The target, an ABM domain-containing protein from Phyllobacteriaceae: MQAAVQNDDLGPVVFINIFTVKPGRLDDFIAIQKANLDGSAGVVKGWRGSRLHRATDGRTAIIMSAFDTIGDHKRVHETSRFAEHVQKVRPLIESAGPGYYQVVHEVGQI

The starting design, a 77-residue minibinder: PNRIMTIMEYFFSYFEEFIAHLRRRVANAPASTRGKLAEIERLYRAARANADDDALADRLLDAIFERMIDLYRELEA

Backbone model:
């Protein structure tokens, strides 16, 4: 059995995290995430951009964030800025589903 | 692929990588700075040991994040 070991230099990548949020807290979660994402330009090295999605059912959100490399994304976690952000949002979250992806095909504007 | 985790599983996974990074960052730091990491590690072990006690685990996570913020600010200064 081999655990997946990803090369930190692999890139570009899209990090996708799927969150289920506590009932009635999705708007609060979205507001906190918006503020964090709005503050990323010029602060987060290797960040290319993000898209924040609200599920129509009112309980889940998806954040897709593009980075130059996996290492660039990992370094986001290794900062006081991230630790402060987590302290705000973790009480709102029931579950999370993170993963790294690479774009292999794109058609149309989405 | 995305594997859905409870919030506790998610943060325990996060903390493992985080602590490994901090060990490298403070390897040659003063004893007081290394002591801050040692306290974070102690709290992390307590949180894992008490993961089924929601109120205690929550208090332990708060304490961990407070100390992580302090330690990272010191390292970033």
């Amino acid at each position: 059995m081999q655990a997946a070991v990803q090369n930190d230099d692999l890139g570009p990548v899209v990090f996708i995290n799927i969150f289920t949020v506590k009932p009635g807290r999705l708007d609060d979660f979205i507001a906190i995430q918006k503020a964090n994402l709005d503050g990323s330009a010029g602060v987060v090295k290797g960040w290319r951009g993000s898209r924040l999605h609200r599920a129509t059912d009112g309980r889940t959100a998806i954040i897709m964030s593009a980075f130059d490399t996996i290492g660039d994304h990992k370094r986001v976690h290794e900062t006081s800025r991230f630790a402060e952000h987590v302290q705000k949002v973790r009480p709102l979250i029931e579950s999370a589903g993170p993963g790294y992806y690479q774009v292999v095909h794109e058609v149309g504007q989405i | 692929p995305n594997r859905i985790m409870t919030i506790m599983e998610y943060f325990f996974s996060y903390f493992e990588e985080f602590i490994a990074h901090l060990r490298r960052r403070v390897a040659n730091a003063p004893a007081s700075t290394r002591g801050k990491l040692a306290e974070i590690e102690r709290l992390y072990r307590a949180a894992r040991a008490n993961a089924d006690d929601d109120a205690l685990a929550d208090r332990l996570l708060d304490a961990i994040f407070e100390r992580m913020i302090d330690l990272y600010r010191e390292l970033e200064a």

The site had a strand side and a helical side. The binder's N-terminal loop ran along target strand residues Glu94 to Tyr101, near Ile16 to Ile18, while its first and third helices covered the target's mostly helical stretch from His77 to Arg90. All structures and outcomes here were computed, and none was checked by experiment. Each variant was compared with the baseline, meaning the best design up to that point.

The first variant changed binder aspartate 58 to glutamate and glutamate 76 to threonine, both in helix 3, and it underperformed in silico. Glu58 kept the salt bridge and backbone hydrogen bond to target Arg90, whereas Thr76 gave up the hydrogen bonding to target Ser80. That loss seemed the likelier cause, though the mutations were not separated.

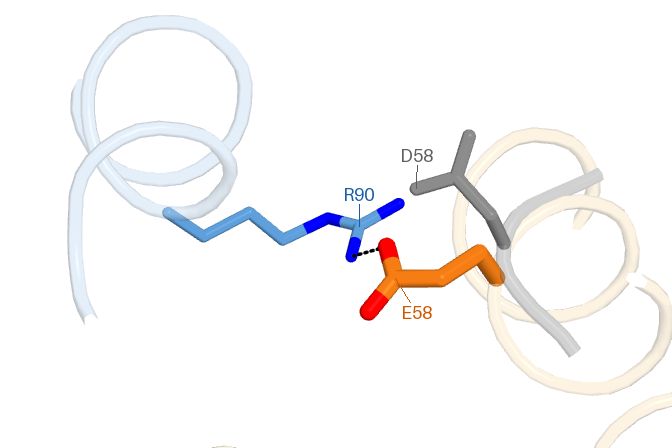
Aspartate 58 to glutamate beside target Arg90, with the old side chain gray, the new one orange and the target blue. Throughout, dashed lines are the polar contacts of just the one model drawn; only those that persist from model to model count as bonds in the text.

With phenylalanine 65 to alanine and isoleucine 69 to glutamate, computed binding went down sharply. The Phe65 ring in helix 3 had rested against target Ala83, Val86 and Arg90, while alanine met only Gln87. Glu69 hydrogen-bonded to target Gln87 but put a negative charge beside target Glu84, where isoleucine had simply packed. Repulsion, lost packing or both could have been responsible.

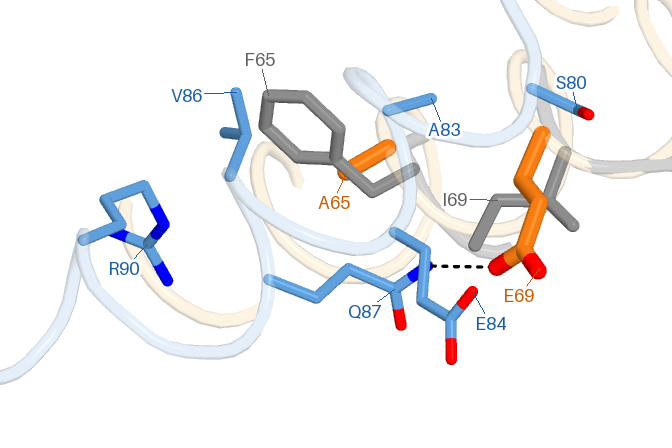
Phenylalanine 65 to alanine and isoleucine 69 to glutamate, near target Ala83, Glu84, Val86, Gln87 and Arg90.

Aspartate 58 to isoleucine was expected to give a much weaker binder. Isoleucine only grazed target Arg90, losing the salt bridge and backbone hydrogen bond, and binder Met5 and Phe65 slipped off target Pro98 and Ala83, respectively. A hydrocarbon cannot balance arginine's charge, which suggested that this position needed an acid.

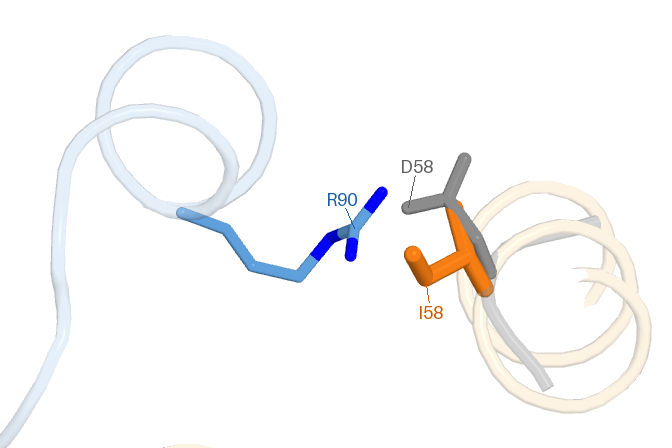
Aspartate 58 to isoleucine, with target Arg90.

Isoleucine 7 to valine, combined with leucine 61 to arginine, underperformed heavily in silico. Val7 in helix 1 still touched target Ile93 but lacked the main-chain hydrogen bond to Glu94, and binder Asn2 lost part of its hold on the strands. In helix 3, a leucine lying against target Arg90 became a positive charge next to it. Either the loosened strand pairing or that repulsion could have explained the drop.

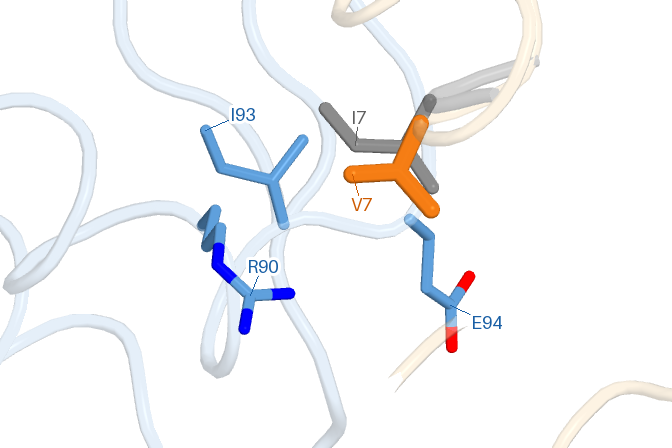
Isoleucine 7 to valine, near target Arg90, Ile93 and Glu94.

Phenylalanine 65 to valine outperformed the starting design in silico and became the baseline. Valine traded the ring's contacts with target Ala83, Val86 and Arg90 for packing against Gln87. Meanwhile, binder Tyr10 reached target Phe19 and binder Phe11 reached target Ile93, so removing bulk may have let helix 1 settle. Alanine had made a similar trade, which cast suspicion on Glu69 in that earlier pair, although alanine may also have been too small.

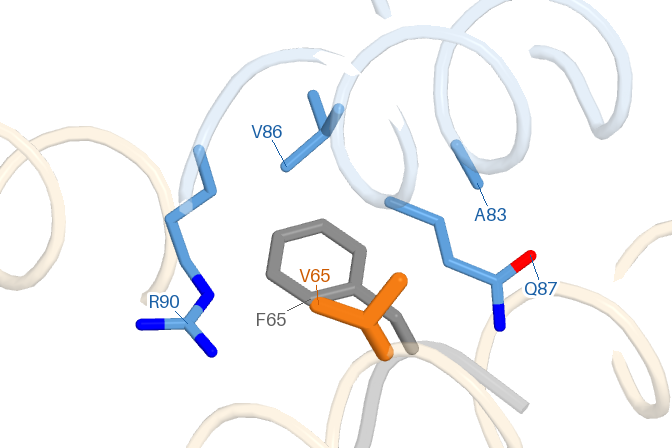
Phenylalanine 65 to valine, among target Ala83, Val86, Gln87 and Arg90.

Asparagine 2 to proline left computed binding about level and was not kept. In the N-terminal loop, Asn2 had hydrogen-bonded to target Ile16, Gly97 and Tyr101 and lain against Ile18 and Pro98. Proline, which has no hydrogen-bond donor, retained only packing with Gly97 and Tyr101. The network apparently contributed less than its appearance suggested.

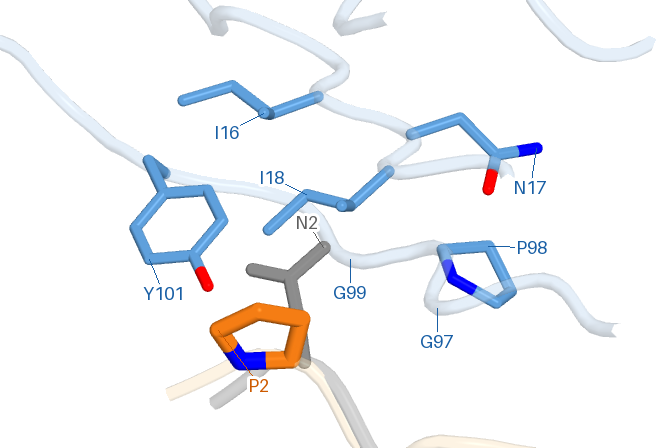
Asparagine 2 to proline, by target Ile16, Ile18, Gly97, Pro98 and Tyr101.

Arginine 67 to histidine made no real difference in silico, so the baseline stood. Neither side chain at this helix 3 position had a lasting contact with the target.

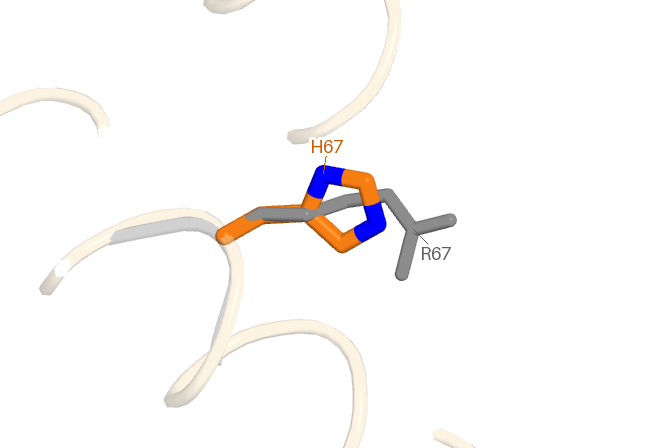
Arginine 67 to histidine, with no target residue near enough to draw.

Changing glutamate 76 to glutamine sent computed binding steeply down. Glutamate had hydrogen-bonded to the backbone and side chain of target Ser80, which glutamine hardly reached. Since the two are nearly the same size, the charged carboxylate, a stronger hydrogen-bond acceptor than an amide, was probably what mattered. That also fitted the earlier threonine variant.

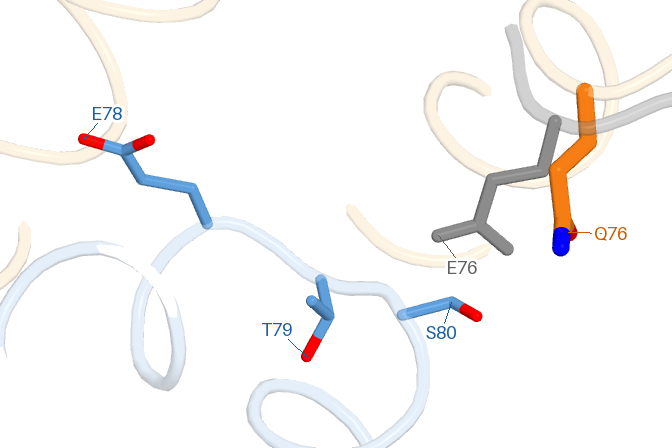
Glutamate 76 to glutamine, next to target Glu78, Thr79 and Ser80.

The glutamate 66 to methionine variant was expected to bind about as well as the baseline and was set aside. Whether charged or hydrophobic, this helix 3 residue merely brushed target Gln87.

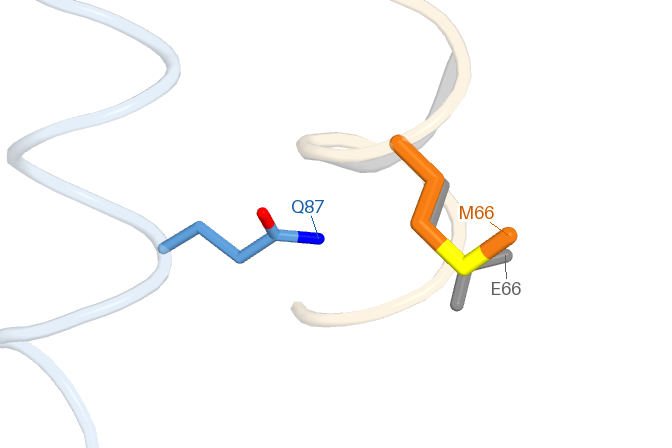
Glutamate 66 to methionine, with target Gln87.

Changing phenylalanine 18 to glutamine sent computed binding steeply up, and the mutation joined Val65 in the baseline. The ring in helix 1 had leaned on target His77 and Phe82, whereas glutamine only skimmed His77 and Glu78. The contacts did not explain so large a gain. Possibly a flexible polar side chain suited that partly polar patch better than a rigid ring.

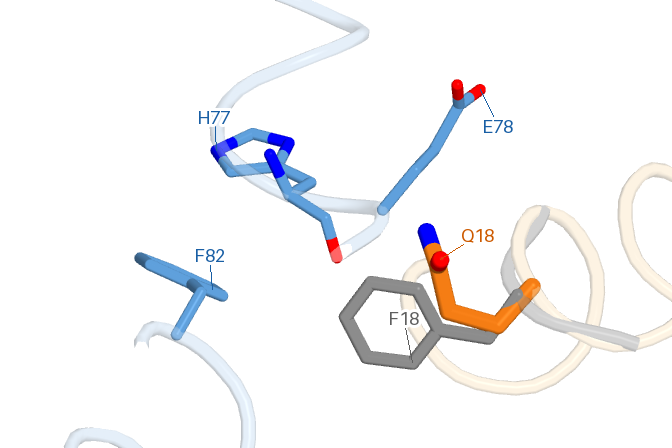
Phenylalanine 18 to glutamine, facing target His77, Glu78 and Phe82.

Proline 1 to asparagine roughly tied with the baseline in silico and was not adopted. Proline had been in faint contact with target Pro98, Gly99 and Tyr101, while asparagine hydrogen-bonded to the Tyr100 backbone and rested on Tyr101. At a chain end, the cost of becoming ordered may have cancelled the benefit.

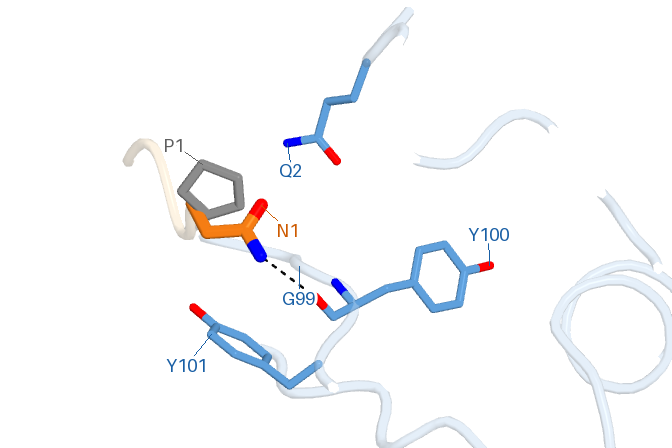
Proline 1 to asparagine, near target Gln2, Gly99, Tyr100 and Tyr101.

With isoleucine 4 to glutamine, computed binding held steady and the baseline was unchanged. This loop residue went from scarcely touching the strand to hydrogen-bonding with target Ser95 and the backbones of Ile18 and Gly97, and it also packed against Ala96. New hydrogen bonds replace those made with water, which may be why they brought no net gain.

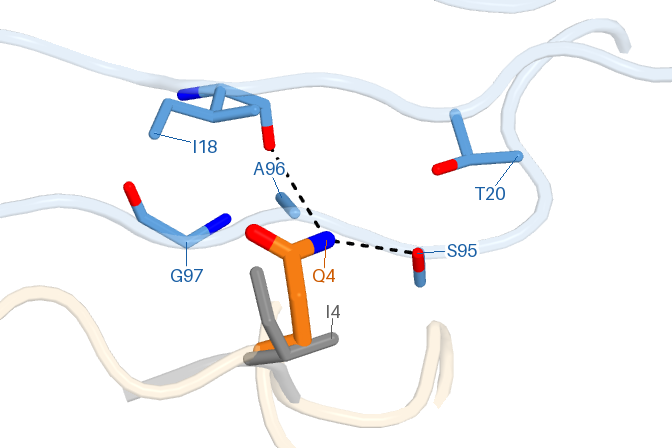
Isoleucine 4 to glutamine, alongside target Ile18, Ser95, Ala96 and Gly97.

Asparagine 2 to glutamine was neutral in silico, so asparagine stayed. The longer amide reproduced the same hydrogen bonds to target Ile16, Gly97 and Tyr101, along with the same packing.

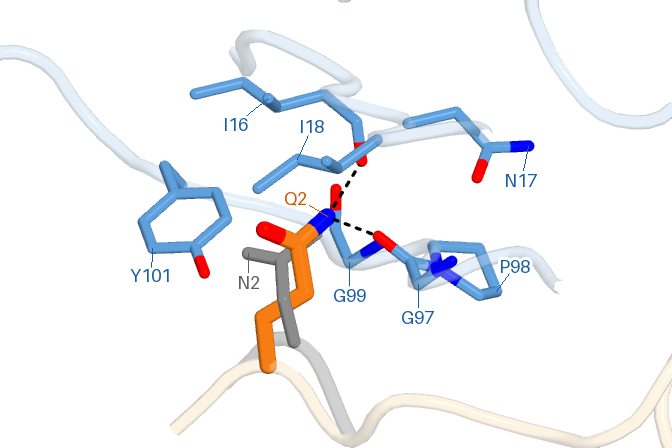
Asparagine 2 to glutamine, by target Ile16, Ile18, Gly97 and Tyr101.

Isoleucine 4 to phenylalanine plus glutamate 76 to tyrosine was expected to make a weaker binder. Phe4 gained packing against target Ile18 and Gly97, but Tyr76 abandoned target Ser80 and only grazed Glu78. Binder Asn2 also lost touch with target Ile18, as did binder Ile69 with target Gln87. Given the glutamine result at 76, the missing carboxylate was the main suspect, though Phe4 was never tested alone.

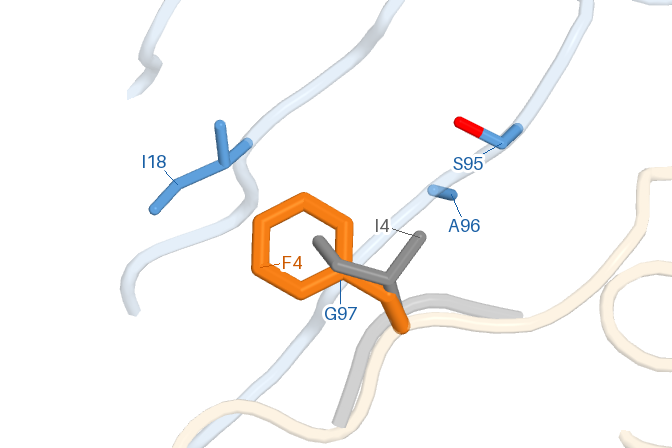
Isoleucine 4 to phenylalanine, with target Ile18, Ser95, Ala96 and Gly97.

Phenylalanine 11 to leucine plus leucine 61 to isoleucine outperformed the baseline in silico, and both were carried forward. Phe11 in helix 1 had contacted target Val86, Arg90 and Ile93, while leucine kept only Arg90. Position 61 lay against that arginine before and after. Binder Ile7 gained packing with target Glu94, and binder Tyr10 lost target Phe19. The pair may have fitted around Arg90 more comfortably, but neither mutation could be credited alone.

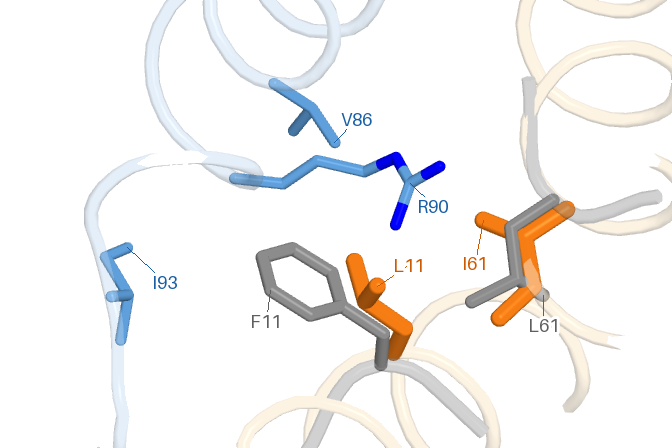
Phenylalanine 11 to leucine and leucine 61 to isoleucine, near target Val86, Arg90 and Ile93.

Asparagine 2 to valine with isoleucine 7 to phenylalanine left computed binding essentially unchanged, and neither was retained. Val2 lost the hydrogen bonding and touched only target Gly97. Phe7 preserved the main-chain bond to target Glu94 and spread across Arg90, Ile93 and Ala96, while binder Asp58 lost its backbone hydrogen bond to that arginine. These effects may have been small or may have offset each other.

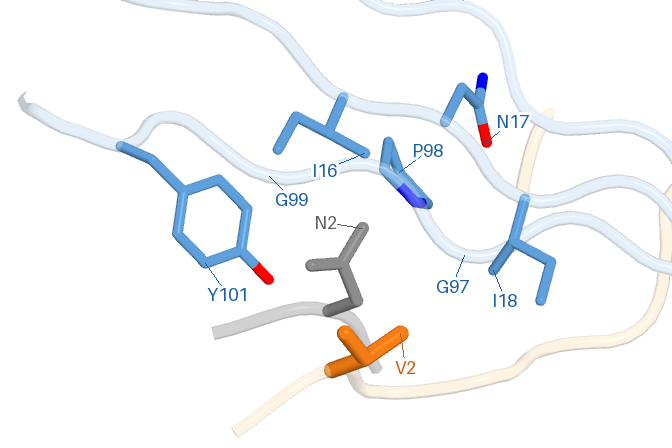
Asparagine 2 to valine, beside target Ile16, Ile18, Gly97 and Tyr101.

Asparagine 2 to threonine with leucine 11 to aspartate performed on a par with the baseline in silico and did not replace it. Thr2 had no lasting target contact, while Asp11 stayed against target Arg90 and added a salt bridge. Binder Ile7 and Tyr10 picked up target Arg90 and Phe19, respectively, and binder Asp58 again lost its backbone bond. Position 11 evidently tolerated an acid, at least in this pairing.

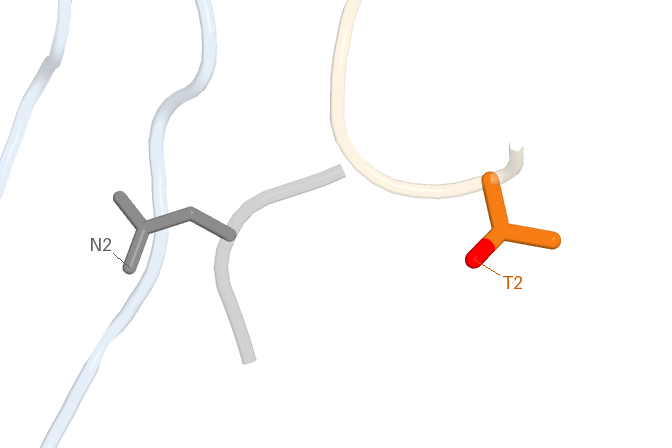
Asparagine 2 to threonine, with the old binder overlaid on the new pose and no target residue near enough to draw.

The best design overall carried phenylalanine 11 to leucine, phenylalanine 18 to glutamine, leucine 61 to isoleucine and phenylalanine 65 to valine. Its interface was modelled with confidence, and it was expected to be a much stronger binder than the start.

Its sequence: PNRIMTIMEYLFSYFEEQIAHLRRRVANAPASTRGKLAEIERLYRAARANADDDALADRLIDAIVERMIDLYRELEA

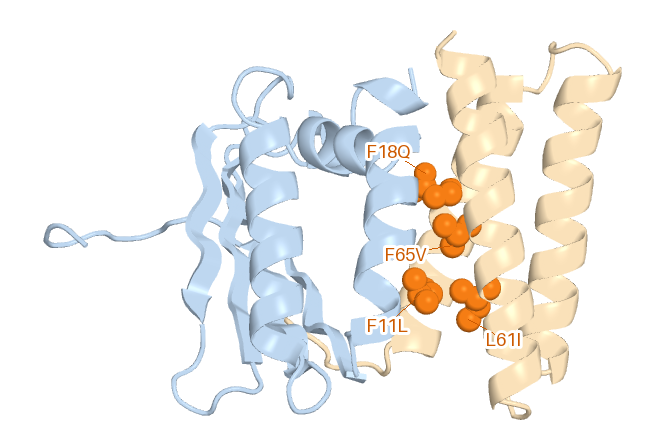
The final complex, with the target pale blue, the binder pale orange and the mutated side chains as orange spheres.

Taken together, the predictions favored a binder that surrounded target Arg90 with acids at 58 and 62 and aliphatic side chains at 11 and 61, and that offered target Ser80 a glutamate at 76. Single mutations gave the clearest support for keeping Asp58 and Glu76. They also favored a compact valine at 65 and a polar glutamine at 18 over phenylalanine.

The modelled interface also relied on main-chain pairing of binder Met5 and Ile7 with target Ala96 and Glu94, and on binder Ile69 lying against the target helix. Binder Tyr10, Tyr14, His21 and Tyr72 supplied ring packing, and binder Arg73 paired with target Glu84, but these, like Asp62, were never varied. Binder positions 1, 2, 4, 66 and 67 accepted substitutions without computed benefit. The predictions argued against removing the acids at 58 and 76 and, less certainly because the evidence came from paired mutations, against placing like charges beside target Arg90 or Glu84.